# Antibody edits against a Cyanovirin-N domain-containing protein from Aspergillus

Target sequence: MAPKTLLVTLALASGALSAVTGTFARYLGGNCSVLAGTNTIVENSCFNIEGFPYTGFAGAVVSGACEDASKTPTLNLYLDPGCETNFFTSFTMGAEEQCVTEAGSVQSATLVCA

Starting antibody Fv, numbered sequentially along each chain: VH: QVQLQESGAEVMKPGASVKISCKATGYTSPNDLVEWVKQRPGHGLEWIGEIYALIGYTYYNEKFKGKATFTADTSSNTAYMQLSSLTSEDSAVYYCARLLGRRYYWGQGTTLTVSS VL: DIELTQSPATLSVTPGDSVSLSCRASQSVGNNLHWYQQKSHESPRLLIKYASQSISGIPSRFSGSGSGTDFTLSINSVETEDFGMYFCQQTKGYPATFGGGTKLEIK

Here is the predicted structure of the unmutated complex.
């Protein structure tokens, strides 16, 4: 029992060294009913996609954690490529997807700890 | 250079069926959403629905369920809308619309006249 | 269905006037509101997307504002080529819907 507690502590320290990786899913049909595309996205990278009139979005954390424990993995979505202009919406992510009912022709997304 | 070309005008009798085509030329995209719109004089614009053939997705405005059927031939970059059991209420201009790359394109419209 | 109500139905102006066209949604559409121009015997032409975003090739005299339920298309210094029909469209909810239109005509 005691050695397992130590391993949990070491895993948390290792997790603090790992950038957050998550999924970014895009939907049609309302209430995230039809998956139109999905990809992985890594903390502090900008993922560019061709714009498409999606009607729902979701994301989930696959691995890693925010270095600052007071912050939460967050997807920022943009209607222009490059994750700098025409901010559209943002939402937080947990271990499971939650449908975000927003409609937009998103062209870039970035995962941040905010 | 990029164009959506719809099939030509149709004159049909009540009870018939018609199939309208929408071909994209000058740009190919396997991942596009085709939308269909009806316009009658005095009735404005009505969204019929949409098709995304790559994933087998269709969505019909409830008002047009049983009236309109969408299909696509991705090899020819052509989408189709069939209208069944035609009545005089189906007389309209029908548009297809597609977002190809970063630009939004509309077909030239197909005029359908249903008369006895 | 989300109903869009455009006002006024007809707007009569002199070239050079600045005008505002209204679109009101029956429920919030966020910024999922688009503006189209349609001239006689032509396809609709997208002017403004997502309430306020410009479209390449559209004159800068066209601008959009608003969010939620109340939206405005502004045309600064109307030109003779601007006369025609103007429609708003929402894409927040299924089915997508259009407003009834505003006719912009010469006074």
């Amino acid at each position: 029992m005691a050695p397992k507690t130590l391993l949990v502590t070491l895993a948390l320290a290792s997790g603090a060294l790992s950038a957050v990786t998550g999924t970014f899913a895009r939907y049609l049909g309302g209430n995230c009913s039809v998956l139109a595309g999905t990809n992985t996205i890594v903390e502090n990278s900008c993922f560019n996609i061709e714009g498409f009139p999606y009607t729902g979005f979701a994301g989930a954390v696959v691995s890693g954690a925010c270095e600052d424990a007071s912050k939460t993995p967050t997807l920022n979505l943009y209607l222009d490529p490059g994750c700098e202009t025409n901010f559209f919406t943002s939402f937080t992510m947990g271990a499971e997807e939650q449908c975000v009912t927003e409609a937009g022709s998103v062209q870039s997304a970035t995962l941040v700890c905010a | 250079q990029v164009q959506l070309q719809e099939s030509g005008a149709e004159v049909m009798k009540p009870g018939a069926s018609v199939k309208i085509s929408c071909k994209a030329t000058g740009y190919t995209s396997p991942n596009d959403l085709v939308e269909w719109v009806k316009q009658r004089p005095g009735h404005g614009l009505e969204w019929i629905g949409e098709i995304y053939a790559l994933i087998g997705y269709t969505y019909y405005n409830e008002k047009f369920k049983g009236k309109a059927t969408f299909t696509a031939d991705t090899s020819s970059n052509t989408a189709y809308m069939q209208l069944s059991s035609l009545t005089s209420e189906d007389s309209a201009v029908y548009y297809c619309a597609r977002l190809l790359g970063r630009r939004y394109y509309w077909g030239q419209g197909t005029t359908l006249t249903v008369s006895s | 269905d989300i109903e869009l109500t455009q006002s006024p139905a007809t707007l009569s102006v002199t070239p050079g006037d600045s005008v505002s066209l209204s679109c009101r949604a029956s429920q919030s559409v966020g910024n999922n509101l688009h503006w189209y121009q349609q001239k006689s015997h032509e396809s609709p032409r997208l002017l403004i997307k997502y309430a306020s975003q410009s479209i390449s090739g559209i004159p800068s005299r066209f601008s959009g504002s608003g969010s939620g339920t109340d939206f405005t298309l502004s045309i600064n210094s109307v030109e003779t080529e601007d006369f025609g029909m103007y429609f708003c469209q929402q894409t927040k909810g299924y089915p997508a819907t259009f407003g009834g239109g505003t006719k912009l005509e010469i006074k």

Nothing was tested at the bench; all structures and effects on binding came from a model's predictions.

## 1. Heavy-chain Ile55Lys

Ile55Lys appeared strongly detrimental to predicted binding. In the parent, the best design so far, this CDR-H2 isoleucine rested against target Ala36. The mutant could not be placed reliably, perhaps because a charged side chain suited that small nonpolar contact poorly.

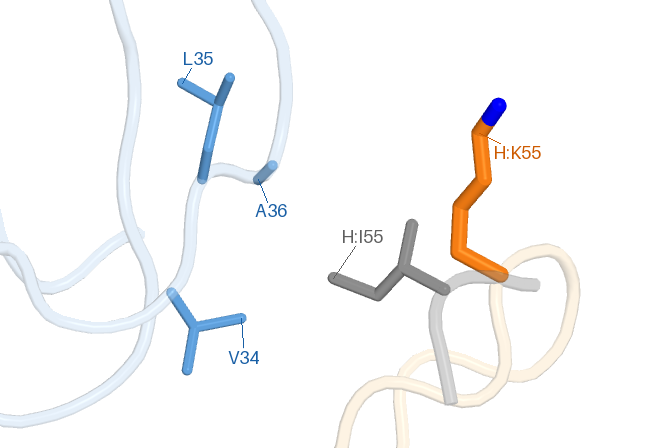
Heavy-chain Ile55Lys, with the old side chain gray, the new one orange, and target Val34, Leu35 and Ala36 blue. Each close-up shows one of several predicted models, with close polar atoms joined by dashes; some don't hold up in repeat predictions, and the text doesn't count them.

## 2. Light-chain Asn32Lys

As I read the prediction, Asn32Lys was a large loss for binding. In CDR-L1, Asn32 had lain against target Ala103 and hydrogen-bonded to its backbone. The mutant's position was uncertain; lysine may have been too long for such a close contact.

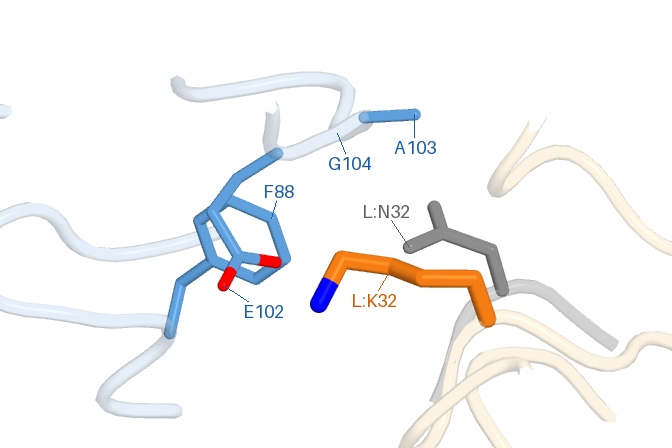
Light-chain Asn32Lys, overlaid on the parent's pose, near target Glu102, Ala103 and Gly104.

## 3. Heavy-chain Leu33Glu

With Leu33Glu, predicted affinity fell far below the parent's. This CDR-H1 leucine had nestled against target Phe52 and Pro53, and no dependable pose emerged without it. Burying a carboxylate against those nonpolar rings was probably costly.

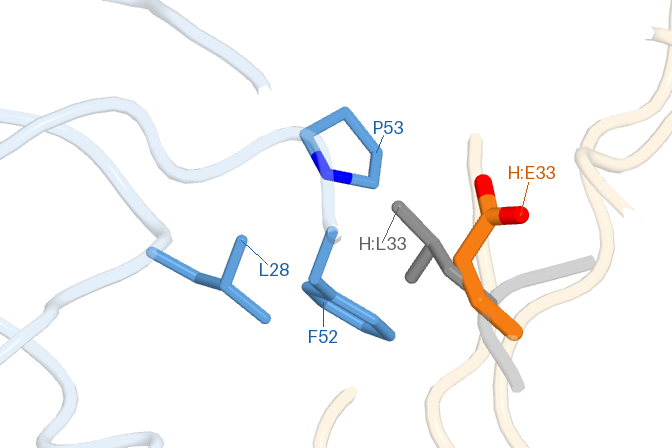
Heavy-chain Leu33Glu, overlaid on the parent's pose, near target Leu28, Phe52 and Pro53.

## 4. Heavy-chain Ile55Met and light-chain Asn32Phe

For the Ile55Met and Asn32Phe mutant, computed affinity declined steeply. The original residues had met target Ala36 and Ala103, respectively, but the mutant's placement was unreliable. Phenylalanine could not supply asparagine's side-chain hydrogen bond, though either edit might have caused the loss.

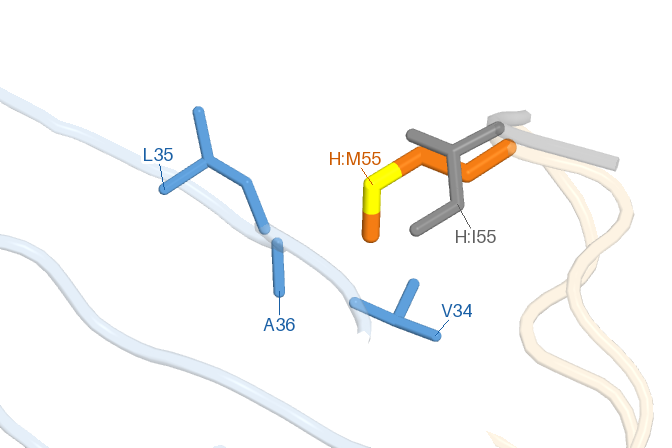
Heavy-chain Ile55Met, overlaid on the parent's pose, near target Val34, Leu35 and Ala36.

## 5. Heavy-chain Tyr57Arg and light-chain Thr91Val

On making Tyr57Arg and Thr91Val, predicted binding went down sharply. Heavy-chain Tyr57 had covered target Leu28, Gly29 and Val34 and hydrogen-bonded to the Gly29 backbone, whereas light-chain Thr91 only grazed target Ala103. The mutant had no trustworthy pose. Losing the tyrosine seemed the likelier cause, but neither edit was tried alone.

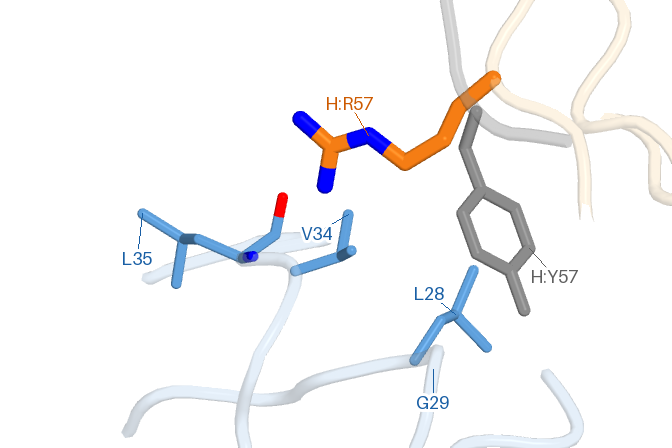
Heavy-chain Tyr57Arg, overlaid on the parent's pose, near target Leu28, Gly29 and Val34.

## 6. Light-chain Tyr94Trp

Tyr94Trp appeared highly detrimental to modelled binding. This CDR-L3 tyrosine had lain against target Gly29, Gly30 and Thr55, hydrogen-bonding to Thr55 and the Gly29 backbone. The mutant could not be positioned with confidence, possibly because the larger indole did not fit.

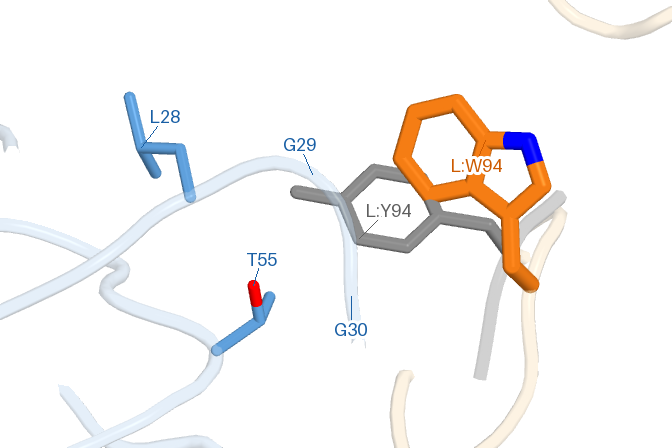
Light-chain Tyr94Trp, overlaid on the parent's pose, near target Gly29, Gly30 and Thr55.

## 7. Heavy-chain Tyr59Glu

To my eye, Tyr59Glu was a major loss for predicted binding. Tyr59, in CDR-H2, had leaned on target Gly29, and the mutant's pose was unresolved. A glycine offers backbone for a ring to rest on, but no positive charge for glutamate to pair with.

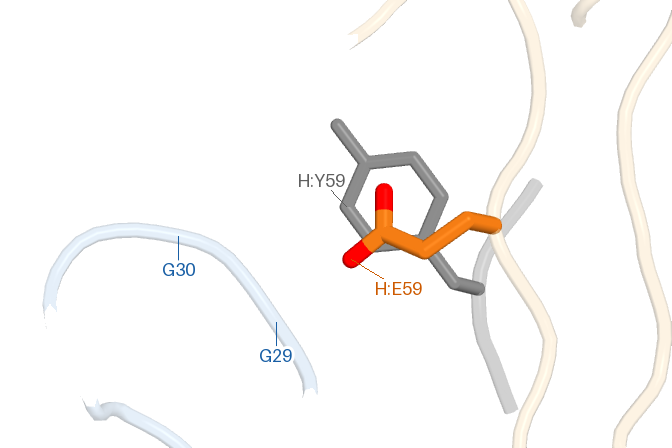
Heavy-chain Tyr59Glu beside target Gly29 and Gly30.

## 8. Heavy-chain Leu33Thr and Tyr52Ile

Leu33Thr with Tyr52Ile left predicted affinity greatly diminished. Both original residues had pressed on target Phe52, with heavy-chain Leu33 also reaching target Pro53 and heavy-chain Tyr52 reaching target Leu28. No reliable pose remained. Shrinking both side chains may have uncovered this hydrophobic patch, though their separate effects were unknown.

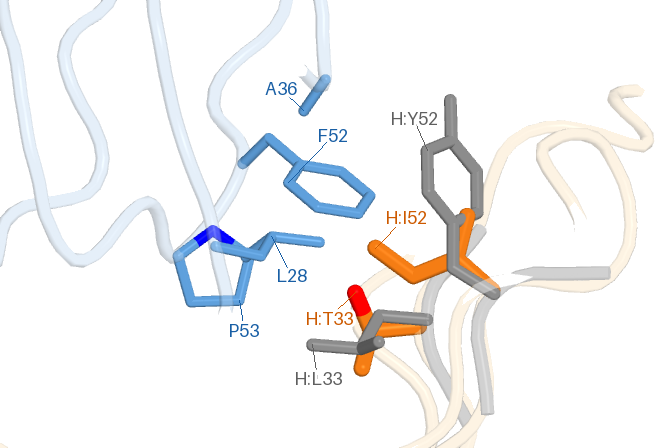
Heavy-chain Leu33Thr and Tyr52Ile, overlaid on the parent's pose, near target Leu28, Phe52 and Pro53.

## 9. Heavy-chain Leu99Tyr and light-chain Gln53Ser

For the Leu99Tyr and Gln53Ser mutant, predicted affinity improved. In CDR-H3, leucine had contacted only target Phe52. Tyrosine spread across target Gly51, Phe52 and Pro53 and hydrogen-bonded to Ser105 and the Gly51 backbone. In CDR-L2, glutamine had skimmed target Leu79 and Asn86, while serine hydrogen-bonded to Asn86. Either edit could have helped, and both entered the new parent.

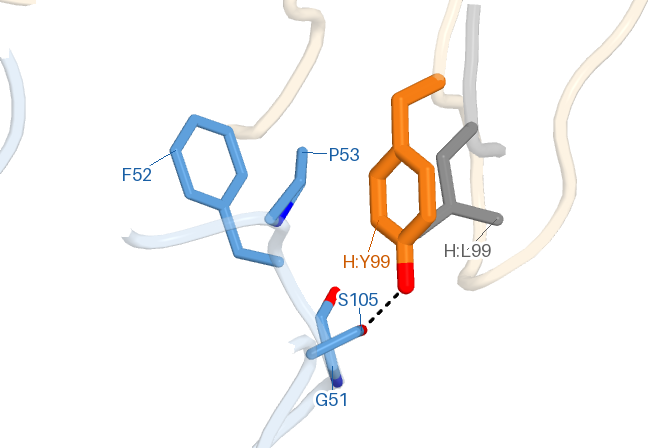
Heavy-chain Leu99Tyr beside target Gly51, Phe52, Pro53 and Ser105.

## 10. Light-chain Tyr94Trp

With Tyr94Trp on the new parent, computed binding went down steeply. Tyrosine had still been contacting target Gly29, Gly30 and Thr55, and tryptophan again left the pose uncertain. The edits elsewhere had apparently made no room for it.

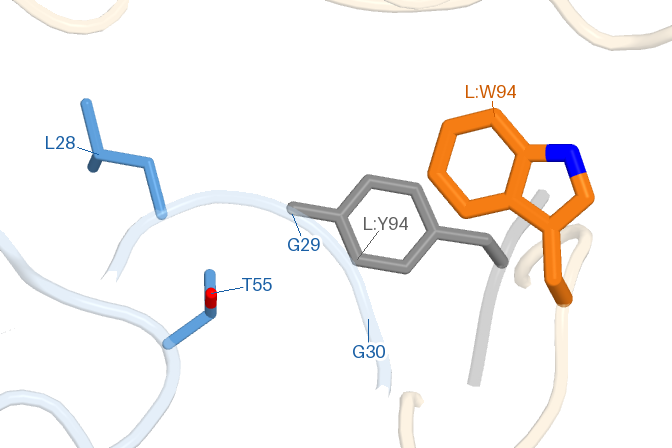
Light-chain Tyr94Trp beside target Leu28, Gly29, Gly30 and Thr55.

## 11. Heavy-chain Tyr59Asp

Tyr59Asp appeared very detrimental to predicted binding. Tyrosine in this parent only brushed target Gly29, as did aspartate, while light-chain Tyr50 and Lys92 gained contact with target Ala103 and Thr101, respectively. These contacts did not explain the loss. Since glutamate had also fared badly, negative charge or removal of the ring may have been responsible.

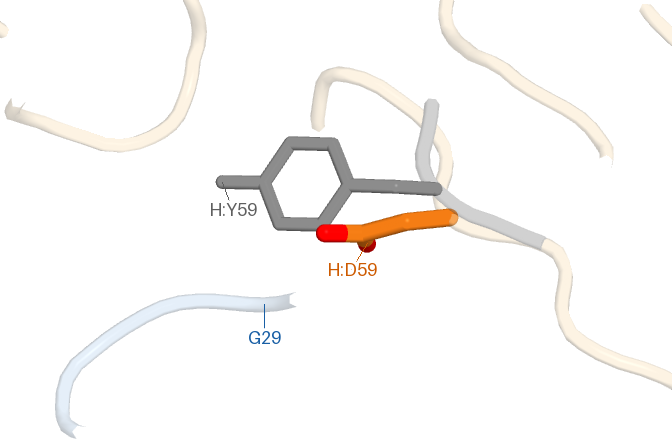
Heavy-chain Tyr59Asp beside target Gly29.

## 12. Light-chain Tyr50Asn

The way I see it, Tyr50Asn was a gain for predicted binding. The CDR-L2 tyrosine had contacted target Leu79, Gly104 and Ser105, with a hydrogen bond to the Ser105 backbone. Asparagine kept only Leu79.

Elsewhere, light-chain Lys49 gained a salt bridge to target Asp80, light-chain Asn32 a hydrogen bond to the target Gly104 backbone, and heavy-chain Arg102 contact with target Ile49. Hydrogen bonds from heavy-chain Tyr99 to target Ser105 and heavy-chain Arg102 to target Gln107 disappeared, as did the salt bridge between light-chain Lys92 and target Glu102. The smaller residue may have let the interface settle more favorably, and it was carried forward.

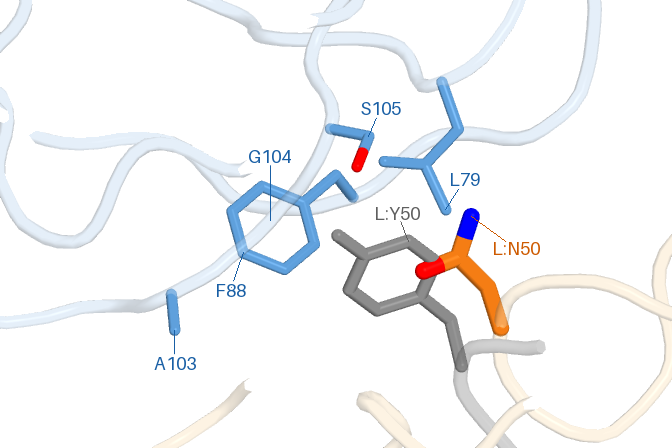
Light-chain Tyr50Asn beside target Leu79, Ala103, Gly104 and Ser105.

## 13. Light-chain Ser53Ile

Ser53Ile raised predicted affinity above the parent's. Serine by now scarcely reached target Asn86, whereas isoleucine sat against both Asn86 and Leu79. The added nonpolar contact plausibly outweighed the loss of the hydrogen bond between light-chain Asn32 and target Gly104. This mutant became the parent.

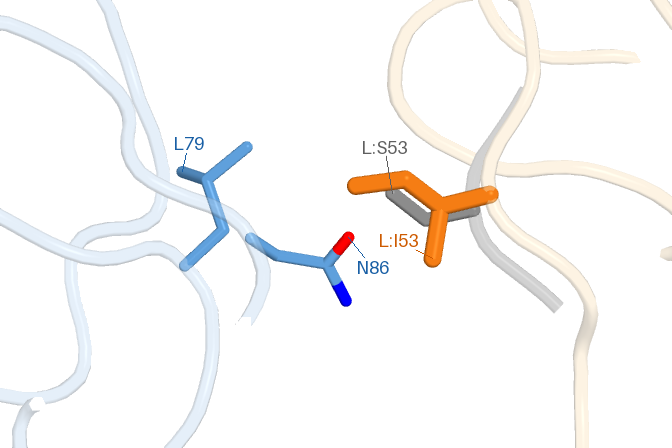
Light-chain Ser53Ile beside target Leu79 and Asn86.

## 14. Heavy-chain Ile55Asp and light-chain Asn31Leu

For the Ile55Asp and Asn31Leu mutant, modelled affinity declined sharply. Heavy-chain Ile55 had lightly touched target Val34, Leu35 and Ala36, and light-chain Asn31 had grazed target Leu79 and Phe88. The mutant could not be placed dependably. Charge beside that nonpolar strand was a plausible cause, as with Ile55Lys, but the leucine could also have contributed.

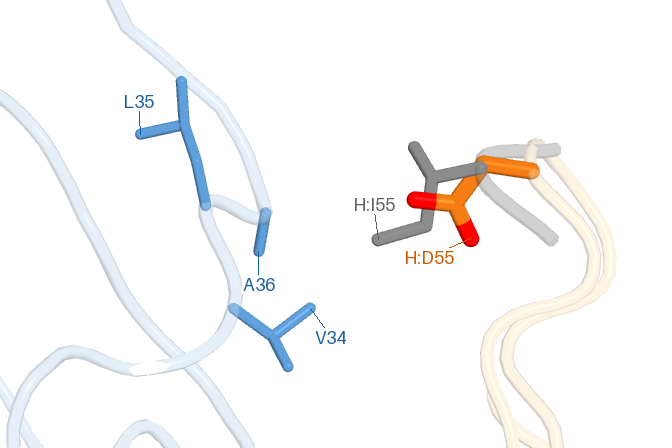
Heavy-chain Ile55Asp, overlaid on the parent's pose, near target Val34, Leu35 and Ala36.

## 15. Light-chain Tyr94Lys

With Tyr94Lys, predicted binding stayed about level. Lysine gave up tyrosine's contacts with target Gly29, Gly30 and Thr55 but hydrogen-bonded to the target Leu28 backbone, and heavy-chain Tyr52 gained contact with Leu28. The exchange seemed even, suggesting that this position needed no ring. The parent was retained.

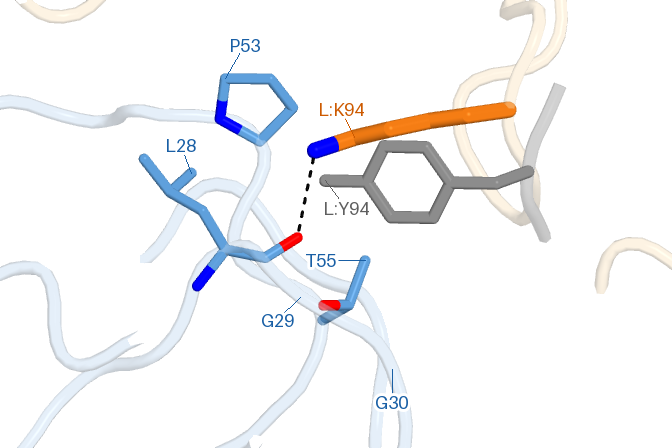
Light-chain Tyr94Lys beside target Leu28, Gly29, Gly30 and Thr55.

## 16. Heavy-chain Tyr99Arg

Tyr99Arg appeared severely detrimental to computed binding. Tyrosine had covered target Phe52 and Pro53; arginine kept only Pro53. Heavy-chain Asn31 also lost contact with target Glu50. A new salt bridge from heavy-chain Arg102 to target Asp80 did not compensate, suggesting that nonpolar cover for target Phe52 mattered more.

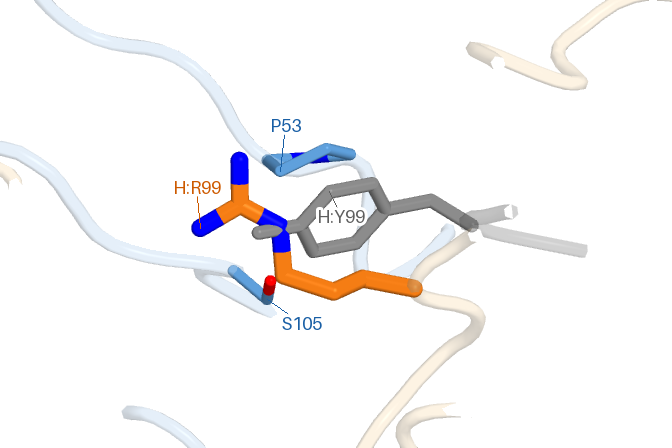
Heavy-chain Tyr99Arg, with the parent overlaid on the mutant's pose, near target Pro53 and Ser105.

## 17. Heavy-chain Tyr52Ala

In my reading, Tyr52Ala was a loss for predicted binding. The CDR-H2 ring had rested on target Phe52, while alanine merely brushed target Leu28. Heavy-chain Asn31, Ile55 and Tyr99 picked up target Phe52, Ala36 and Ser105, respectively, but light-chain Lys49 lost its bonds to target Leu79 and Asp80. The neighbors apparently made up only partly for the missing ring.

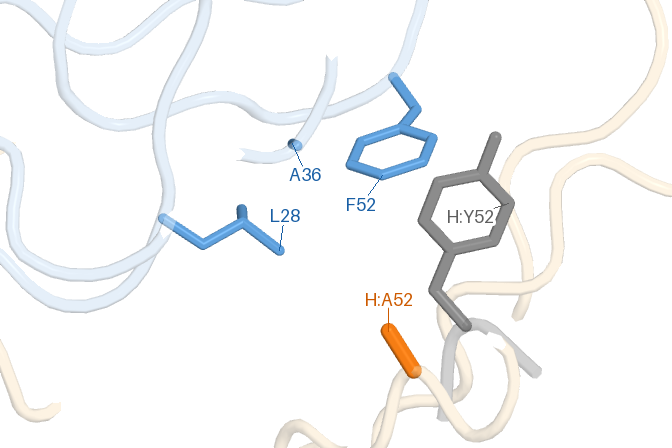
Heavy-chain Tyr52Ala beside target Leu28, Ala36 and Phe52.

## 18. Heavy-chain Tyr52Phe with light-chain Asn31Thr and Tyr94Ile

Together, Tyr52Phe, Asn31Thr and Tyr94Ile improved predicted affinity over the parent. Heavy-chain Phe52 preserved the contact with target Phe52, suggesting the hydroxyl was dispensable. Light-chain Thr31 made no lasting contact where asparagine had skimmed target Leu79 and Phe88. Light-chain Ile94 still touched target Gly29 but gave up Gly30, Thr55 and the hydrogen bond to the Gly29 backbone, which gained a bond from heavy-chain Tyr57. No single edit could be credited, and all three were kept.

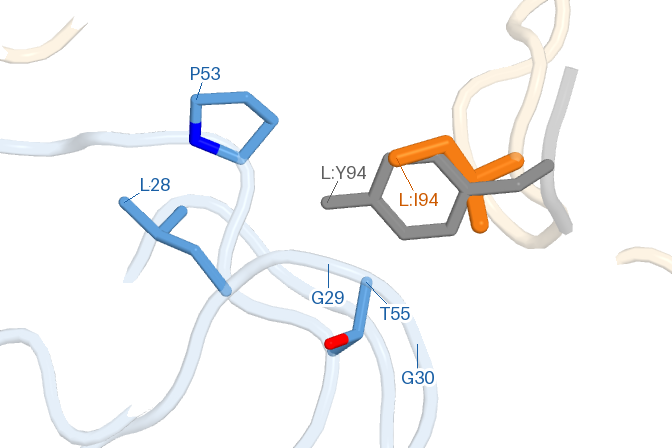
Light-chain Tyr94Ile beside target Leu28, Gly29, Gly30 and Thr55.

## What the predictions favored

Mutant 18 was the best design, with a confidently modelled interface and far better predicted binding than the start. It carried heavy-chain Tyr52Phe and Leu99Tyr, and light-chain Asn31Thr, Tyr50Asn, Gln53Ile and Tyr94Ile.

Final sequence: VH: QVQLQESGAEVMKPGASVKISCKATGYTSPNDLVEWVKQRPGHGLEWIGEIFALIGYTYYNEKFKGKATFTADTSSNTAYMQLSSLTSEDSAVYYCARYLGRRYYWGQGTTLTVSS VL: DIELTQSPATLSVTPGDSVSLSCRASQSVGTNLHWYQQKSHESPRLLIKNASISISGIPSRFSGSGSGTDFTLSINSVETEDFGMYFCQQTKGIPATFGGGTKLEIK

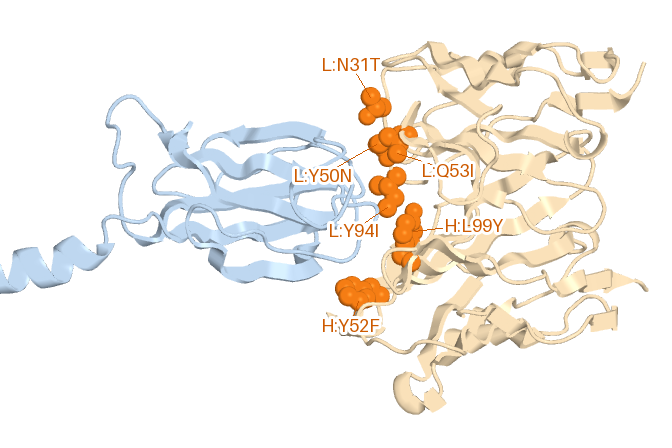
The final complex, with the target pale blue, the antibody pale orange and the side chains changed from the start as orange spheres.

The predictions favored nonpolar cover for target Phe52 and Pro53, supplied by leucine at heavy-chain 33 and aromatic rings at heavy-chain 52 and 99. Around target Leu28, Gly29 and Val34, they favored keeping heavy-chain Tyr57, with a side chain less bulky than tryptophan at light-chain 94.

Near target Leu79 and Asn86, they preferred compact asparagine at light-chain 50 and hydrophobic isoleucine at light-chain 53, alongside framework Lys49 paired with target Asp80. Light-chain Asn32 held the target Ala103 backbone, while heavy-chain Arg102 used its own backbone to bond with target Glu50 and Gln107.

The changes to avoid, by these predictions, were charged residues at heavy-chain 33, 55 and 99, acidic residues at heavy-chain 59, loss of the ring at heavy-chain 52, long or bulky replacements for light-chain Asn32, and tryptophan at light-chain 94.